# Side-chain replacements in a nanobody against a methyltransferase-related protein

A helical tryptophan is the landmark of this site on the target, a methylated-DNA-protein-cysteine methyltransferase related protein from Gammaproteobacteria. All structures and binding effects described here come from computation, and none has been measured.

Target sequence: MMASQEFTEKTWAVVASVPPGRVMAYGQVAKMAGFAGYARQVGAVLKAMPEETTLPWHRIVNASGGLSFPVGSEAYTRQRERLEREGVIFSANKIPKSLFWQPLF

Starting nanobody (VHH): QVQLQESGGGVVGPGGSLRLACAFSGRTSGLLAIAWFRQTPGEERDFVAAINLIDGSTSYGDFVEGRFTITRDNAKNTVNLQMNFLKPEDTADYYCAAVFLTRSGRIQLYWGQGTQVTVSS

In silico complex, binder last:
């Protein structure tokens, strides 16, 4: 399934709203965008973004609190360092649930 | 409903500057962020910039390359986009969008009418 314009725009808007020091799971991004169950498609939208963006895609992580890259890879290290500079703490290579952002109405 | 009014578009030569403004009024409960998008005819909207209204953090699309700055003027309920070193590729309709969190936990986007930016010699 290709992402619609509405889905892409809303995914960008959700991701742009995640504050530094917090993270959000791919599935929660999809749910907030109005497309529950579309976690993989969120990943596709973010992967398609050029590296030069400052949209904070690095704050989007797996529901487990893990990153989508292999531990020890350059990509893993870069994303982890960006998150750590923002105050995110890893325990056993996972981000604790307390750092997952839950926006309130 | 929130009401959005963009302004500040116009015609400028390459290397020039423009300052876009997005004035917002009306219902603001649940407002998370103001974003700017741009669109050329026949194409989808592309992400330009956003400012999180909760903590002031900002983000930019790849093509911005440090040339644009999004800021908030709380006294005037306005978000501004300062655009420097403009290139012909920046020619587009620029839209502001209000990002609202609804009671269901979903977001809703409200769009302004747009303001045209034309970069030509």
């Amino acid at each position: 399934m290709m992402a619609s314009q509405e889905f892409t725009e809303k995914t960008w808007a959700v991701v742009a709203s995640v504050p530094p020091g917090r993270v959000m799971a791919y599935g929660q991004v999809a749910k907030m965008a109005g497309f529950a169950g579309y976690a993989r498609q969120v990943g596709a939208v973010l992967k398609a973004m050029p590296e030069e963006t400052t949209l904070p895609w690095h704050r989007i992580v797996n529901a487990s609190g893990g990153l989508s890259f292999p531990v020890g890879s350059e990509a893993y290290t870069r994303q982890r360092e960006r998150l750590e500079r923002e105050g995110v703490i890893f325990s056993a290579n996972k981000i604790p649930k307390s750092l997952f952002w839950q926006p309130l109405f | 409903q929130v009401q959005l009014q963009e302004s500040g578009g116009g015609v400028v030569g390459p290397g020039g500057s423009l300052r876009l403004a997005c004035a917002f009024s009306g219902r603001t409960s649940g407002l998370l962020a103001i974003a700017w998008f741009r669109q050329t005819p026949g194409e989808e909207r592309d992400f330009v910039a956003a400012i999180n209204l909760i903590d002031g953090s900002t983000s930019y699309g790849d093509f911005v390359e440090g040339r644009f700055t999004i800021t908030r003027d709380n006294a005037k309920n306005t978000v501004n986009l300062q655009m420097n070193f403009l290139k012909p590729e920046d020619t587009a309709d620029y839209y502001c969008a209000a990002v609202f969190l609804t009671r269901s936990g979903r977001i809703q986007l409200y769009w302004g009418q747009g303001t045209q930016v034309t970069v030509s010699s």

Numbering is sequential along each chain, not by antibody convention. The nanobody's framework residues Phe37 and Phe47 cover target Trp12, CDR2 meets target Ser17, and CDR3 reaches target Met32 and the C-terminal Phe105. Each round makes replacements in the reference, the best nanobody so far.

## Round 1

Asn52His in CDR2, with Thr102Val and Ile107Trp in CDR3, greatly reduces predicted binding. Reference Ile107 nestles against target Lys10, Val14 and Met32, sharing a backbone hydrogen bond with Met32. Tryptophan may be too bulky there, but the variant cannot be placed reliably and no replacement is isolated.

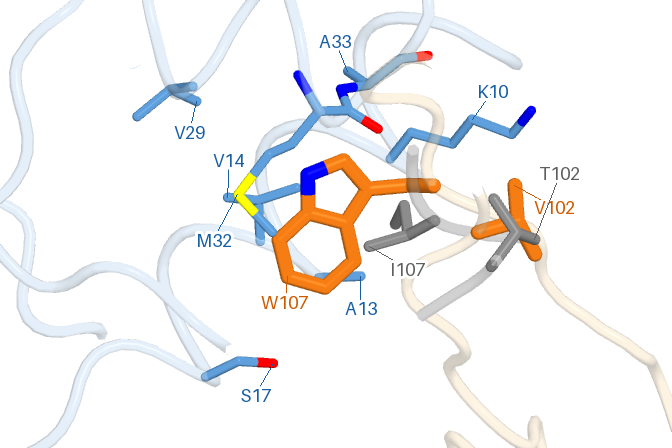
Ile107Trp and Thr102Val with target Lys10, Val14 and Met32, showing old side chains in gray, new ones in orange and target residues in blue. These views use one predicted model apiece and draw its polar contacts as dashes; the text follows the consensus of the predictions, so the two can differ.

## Round 2

Leu101Thr, Gly105His and Leu109Tyr, all in CDR3, are strongly disfavored by the calculation. In the reference, Leu101 touches target Pro103 and Leu104, while Leu109 lies along target Glu9 and Lys10. Disturbed leucine packing is a plausible cause, although the new contacts are uncertain.

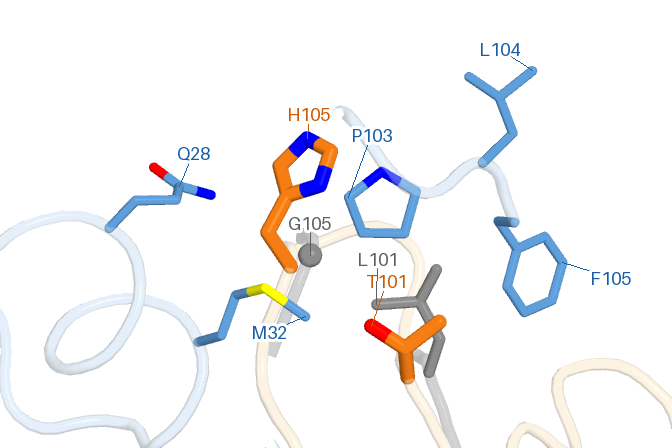
Leu101Thr and Gly105His with target Met32, Pro103 and Leu104.

## Round 3

With Leu32Thr in CDR1 and Thr102Arg and Arg106Lys in CDR3, the nanobody is far less likely to bind, by the model. Originally, Leu32 and Thr102 graze target Ser17 and Phe105 respectively, and Arg106 rests on target Gly34. No dependable arrangement emerges afterward, and these modest contacts do not explain why.

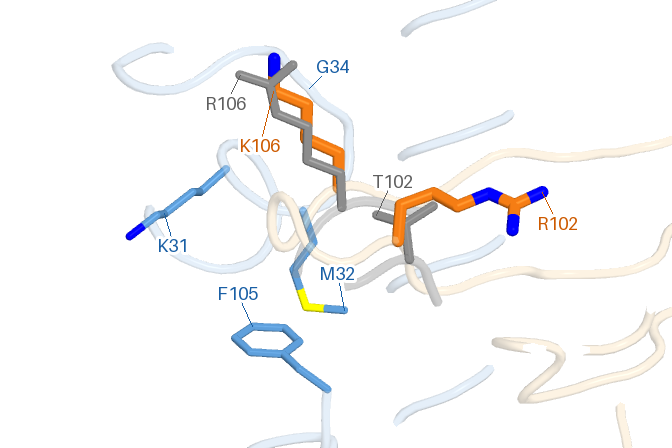
Arg106Lys and Thr102Arg with target Gly34 and Phe105.

## Round 4

Ser29Arg in CDR1 is expected to help and enters the reference. Either side chain only brushes target Phe105. Elsewhere, nanobody Asp62 no longer sits close to the like-charged target Glu52, which might ease repulsion, but the local contacts offer no explanation.

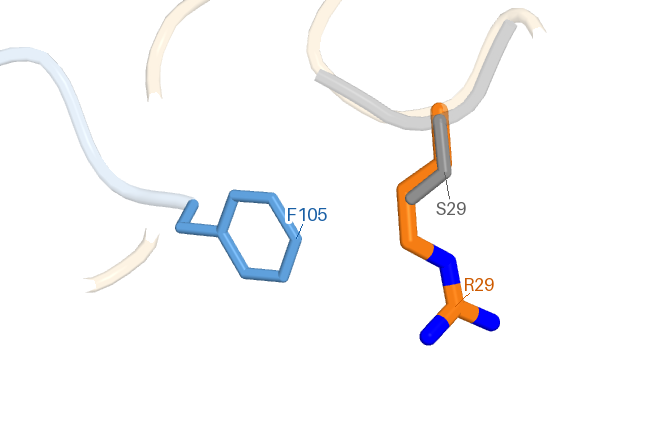
Ser29Arg with target Phe105.

## Round 5

Asp55Gly in CDR2 leaves predicted binding essentially unchanged and is not retained. A faint contact with target Pro19 and Pro20 disappears, suggesting that the aspartate contributes little. Nanobody Asn52 settles against target Ser17, while nanobody Asp62 again approaches target Glu52.

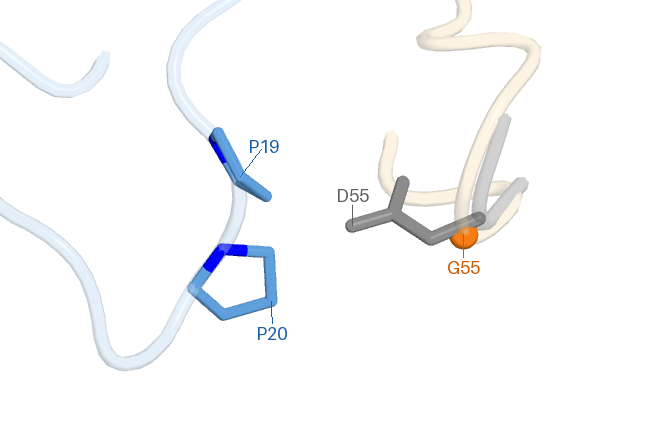
Asp55Gly with target Pro19 and Pro20.

## Round 6

Ser59Gln in CDR2, with Val99Gln and Ile107Ser in CDR3, is expected to hurt severely. Reference Val99 covers target Ala13, and Ile107 covers neighboring target Val14. Polar replacements probably suit this nonpolar patch poorly, though the variant's position is unresolved.

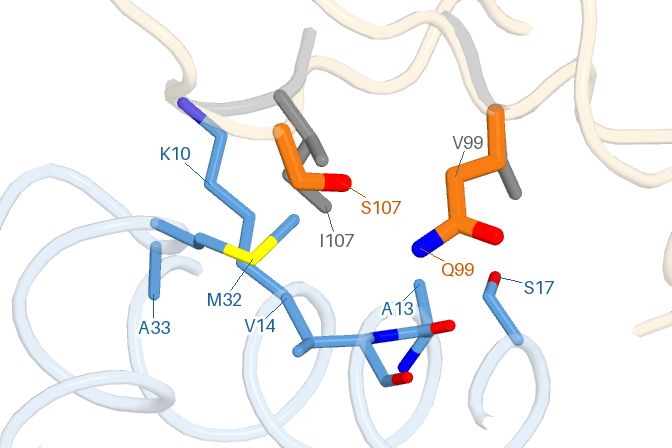
Ile107Ser and Val99Gln with target Ala13, Val14 and Met32.

## Round 7

Asn52Arg in CDR2 improves predicted binding and is carried forward. Arginine keeps asparagine's hydrogen bond to the backbone of target Ser17 and adds packing against Ser17 and Pro19. Its longer chain appears to cover the proline ring while still supplying a hydrogen-bond donor.

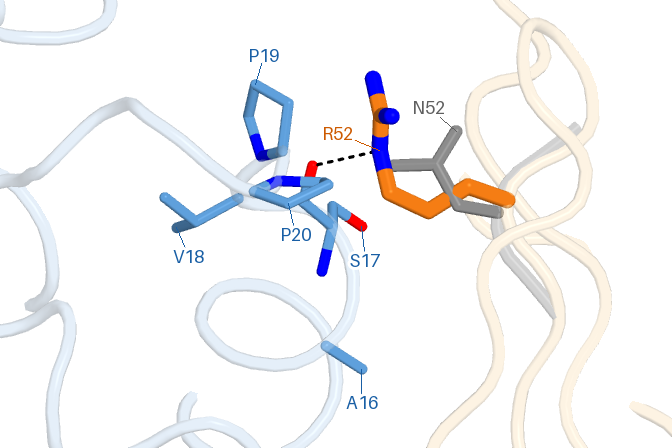
Asn52Arg with target Ser17 and Pro19.

## Round 8

Combining Ser57Ile in CDR2 with Gly105Phe and Leu109Gln in CDR3 is expected to give a much weaker binder. Reference Ser57 and Gly105 only skim target Pro20 and Met32 respectively, whereas Leu109 lies against the target helix. Added loop bulk or loss of the leucine could be responsible, but no trustworthy complex distinguishes them.

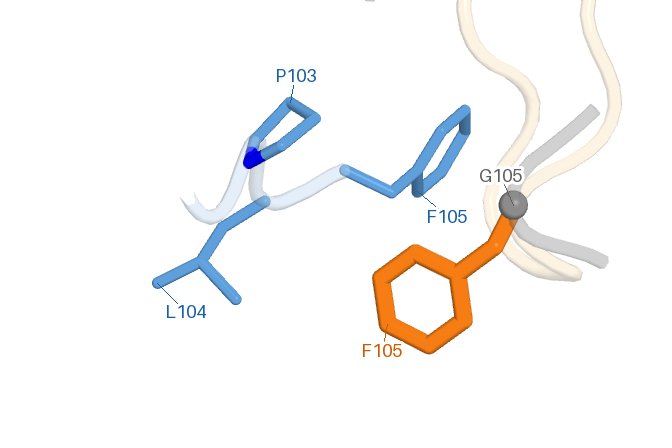
Gly105Phe with target Pro103, Leu104 and Phe105.

## Round 9

Leu32Pro in CDR1 sharply reduces predicted binding. Leucine, which now rests on target Ser17, gives way to a proline that meets target Phe105 instead. Nanobody Arg29 loses its packing on Phe105, as does Ile107 on target Lys10, although Ser59 gains target Leu55. Proline's constrained backbone may reshape the loop.

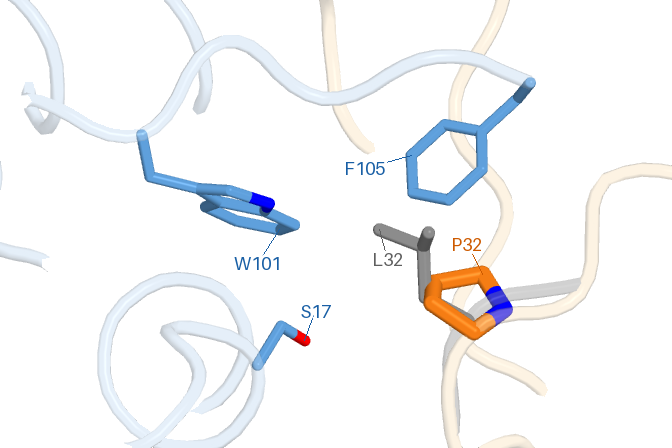
Leu32Pro with target Ser17, Trp101 and Phe105.

## Round 10

Asp55Gly in CDR2, together with Phe100Val and Arg106Glu in CDR3, is favored by the calculation, and all three join the reference. Gly55 gives up slight contact with target Pro19 and Pro20, position 100 has no consistent partner before or after, and Glu106 rests on target Gly34 as arginine did.

Asp55Gly alone made little difference on an earlier reference, which points tentatively to CDR3. Glutamate might suit nearby target Lys31, but no salt bridge appears between them, and neither CDR3 replacement is isolated.

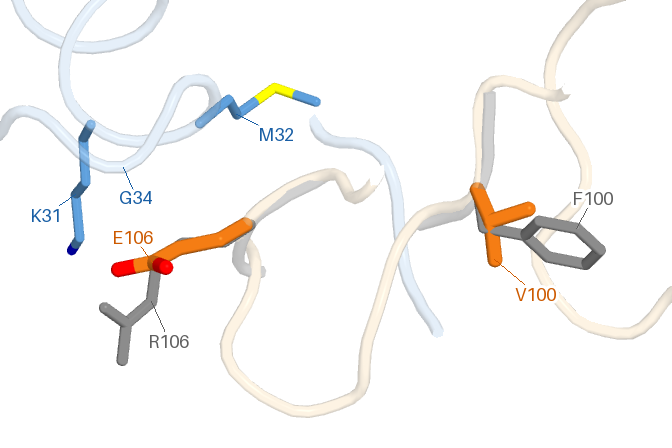
Arg106Glu and Phe100Val with target Lys31, Met32 and Gly34.

## Round 11

Leu32Asn and Ala33Trp in CDR1, plus Glu106Leu in CDR3, are expected to hurt greatly. Position 32 trades target Ser17 for a hydrogen bond to the target Leu104 backbone. Trp33 bonds to the target Ala13 backbone and presses on Ser17 and Pro103, while position 106 moves from target Gly34 to Met32.

The whole nanobody shifts, and its Phe37, Glu44 and Arg29 lose their packing on target Glu9, Gln5 and Phe105 respectively. The new contacts apparently fail to compensate.

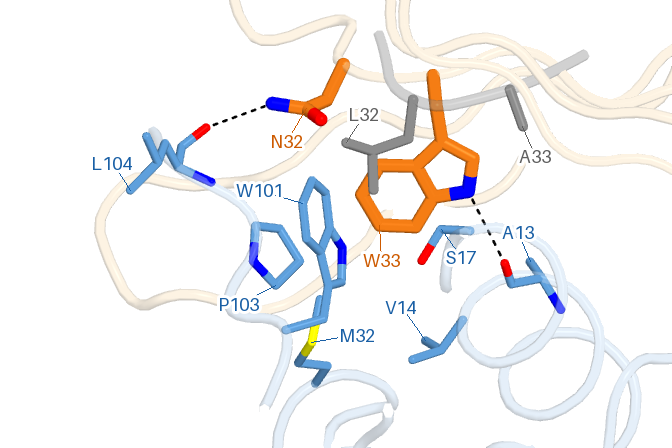
Ala33Trp and Leu32Asn with target Ala13, Ser17, Pro103 and Leu104.

## Round 12

Thr102Ser, Glu106Asp and Ile107Phe in CDR3 make binding much less likely, by the model. The first two trim side chains beside target Phe105 and Gly34. The third puts a rigid ring where isoleucine fits against target Val14 and Met32. With the new geometry uncertain, a shape mismatch is only one possibility.

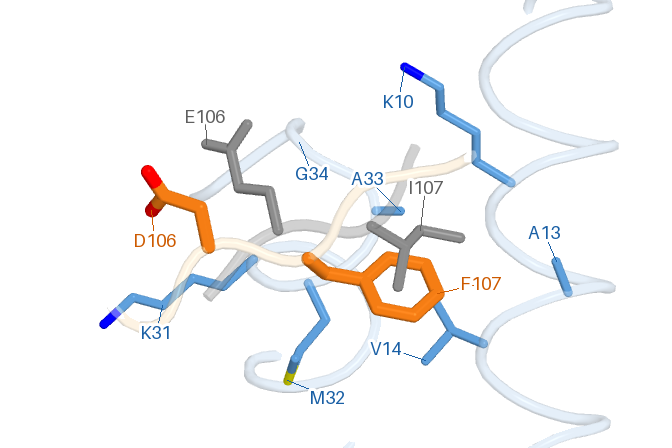
Ile107Phe and Glu106Asp with target Val14, Met32 and Gly34.

## Round 13

After Gly105Ser in CDR3, predicted binding is about the same, and the reference keeps glycine. Both residues make only glancing contact with target Met32, so a small side chain seems tolerated without adding anything.

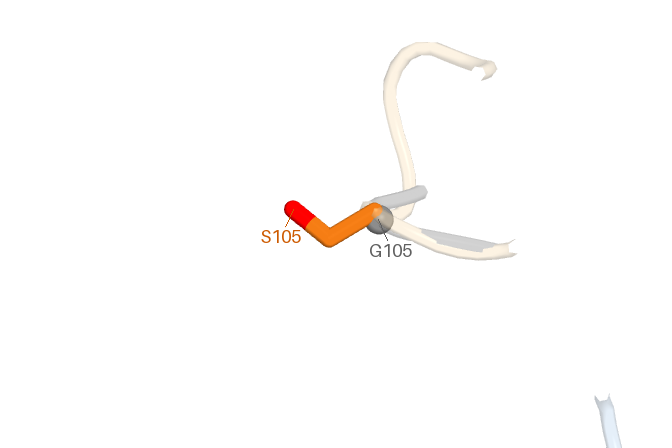
Gly105Ser in close-up, with no target residue near enough to draw.

## Round 14

Gly105Arg, Ile107Asp and Leu109Ala in CDR3 are heavily disfavored by the calculation. No convincing binding mode remains. Aspartate would bring charge to isoleucine's place by target Val14 and Met32, and alanine would shrink the cover over target Glu9 and Lys10, so either could contribute.

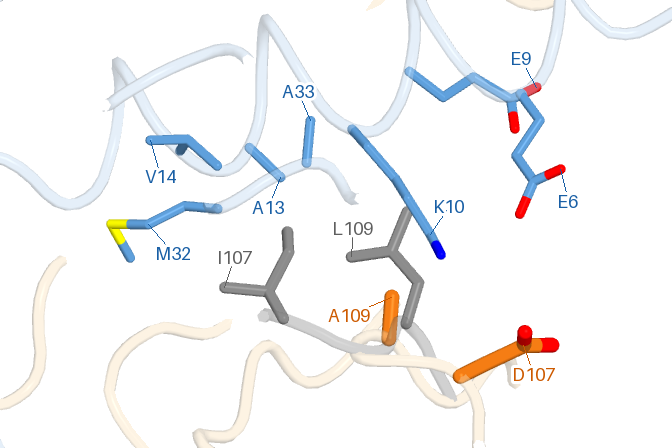
Ile107Asp and Leu109Ala with target Glu9, Lys10, Val14 and Met32.

## Round 15

The CDR1 variant Leu32Tyr is expected to be a far weaker binder. Tyrosine leaves target Ser17, lies against target Trp101 and Pro103, and hydrogen-bonds to the Leu104 backbone. As with proline and asparagine, reaching the target's tail seems a poor exchange for leucine's fit at Ser17.

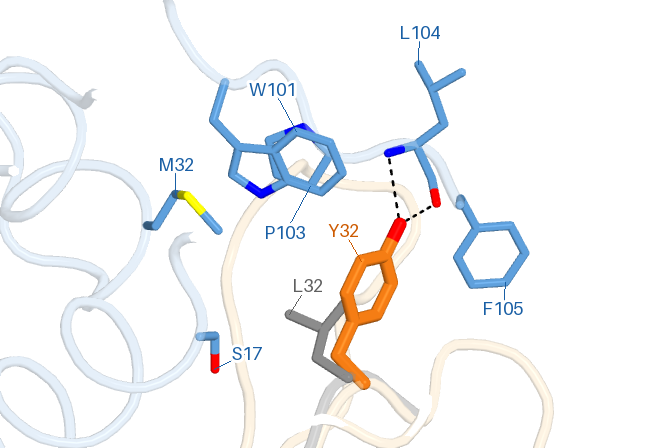
Leu32Tyr with target Ser17, Trp101, Pro103 and Leu104.

## Round 16

Gln108Pro in CDR3 causes a large drop in predicted binding. Glutamine scarcely reaches target Lys10, yet the variant has no well-defined placement. Proline removes a backbone hydrogen-bond donor and restricts the chain, which may misalign the flanking Ile107 and Leu109.

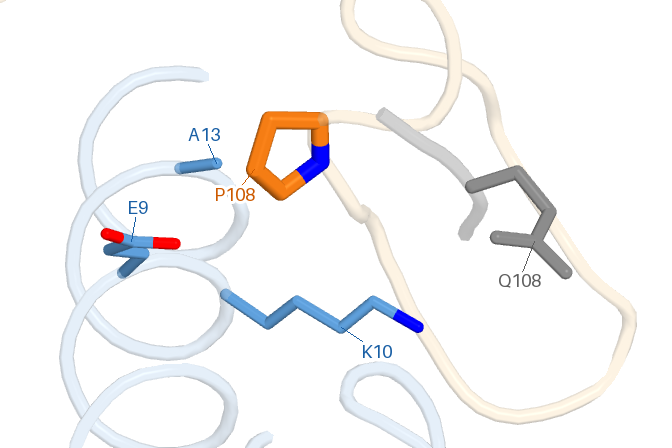
Gln108Pro with target Glu9, Lys10 and Ala13.

## Round 17

Ala33Gly in CDR1, with Thr102Val and Leu109Thr in CDR3, is expected to hurt substantially. Reference Ala33 and Thr102 touch the target only lightly, whereas Leu109 covers target Glu9 and Lys10. Shorter, polar threonine may fit their side-chain carbons poorly, but the new contacts cannot be established.

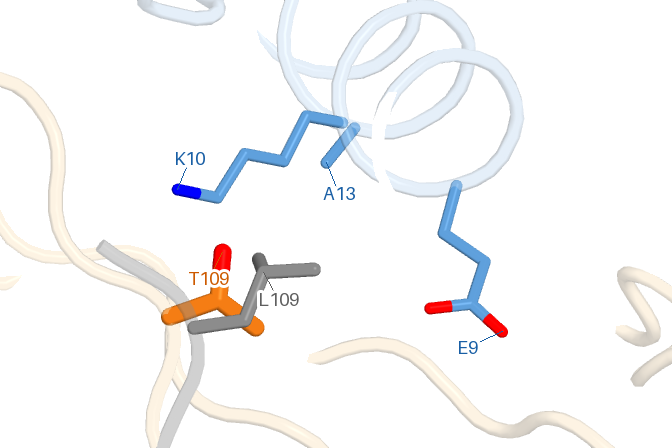
Leu109Thr with target Glu9, Lys10 and Ala13.

## Round 18

Arg52His in CDR2 is strongly disfavored by the calculation. Histidine preserves both the hydrogen bond and the packing at target Ser17 but loses Pro19, while nanobody Ser59 gains target Leu55. Asparagine also lacked the Pro19 contact, suggesting that arginine's reach, or possibly its charge, matters.

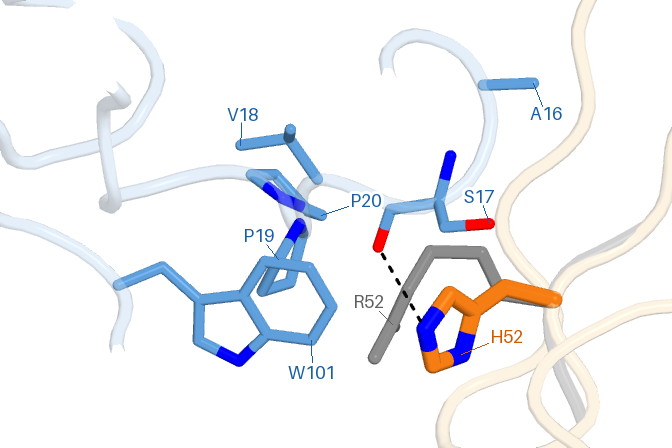
Arg52His with target Ser17 and Pro19.

## Final design

The best design is the reference from round 10, carrying Ser29Arg, Asn52Arg, Asp55Gly, Phe100Val and Arg106Glu. Its predicted binding is greatly improved over the start, and its interface is modelled with confidence.

Final sequence: QVQLQESGGGVVGPGGSLRLACAFSGRTRGLLAIAWFRQTPGEERDFVAAIRLIGGSTSYGDFVEGRFTITRDNAKNTVNLQMNFLKPEDTADYYCAAVVLTRSGEIQLYWGQGTQVTVSS

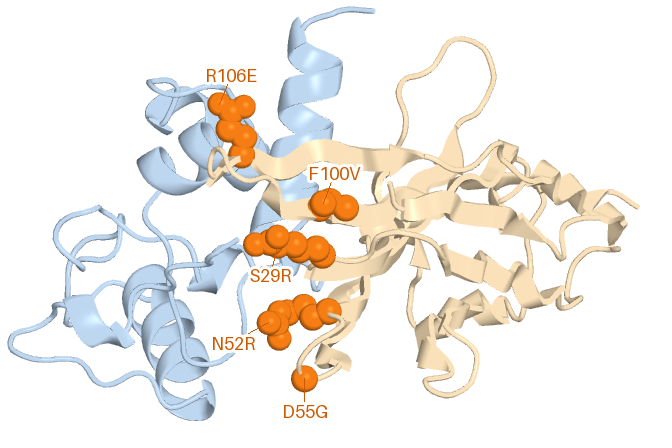
The final complex, with the target pale blue, the nanobody pale orange and side chains that differ from the start as orange spheres.

## What this target wants from a binder

The modelled interface rests on an unvaried framework. Phe37 and Phe47 cover target Trp12, Arg45 forms a salt bridge with target Glu9, and Tyr60 makes backbone hydrogen bonds to target Thr53 and Thr54.

Around target Ser17 and Pro19, the predictions favor a long hydrogen-bond donor, arginine, at nanobody position 52 and leucine at 32. They also favor Arg29 and, as a group, Gly55, Val100 and Glu106. In CDR3, the aliphatic Val99, Leu101, Ile107 and Leu109 appear worth keeping, although each is replaced only alongside other changes.

The predictions argue against proline at nanobody positions 32 or 108, tyrosine at 32 and histidine at 52. Less directly, they discourage aromatic, polar or much smaller side chains at 107 and 109.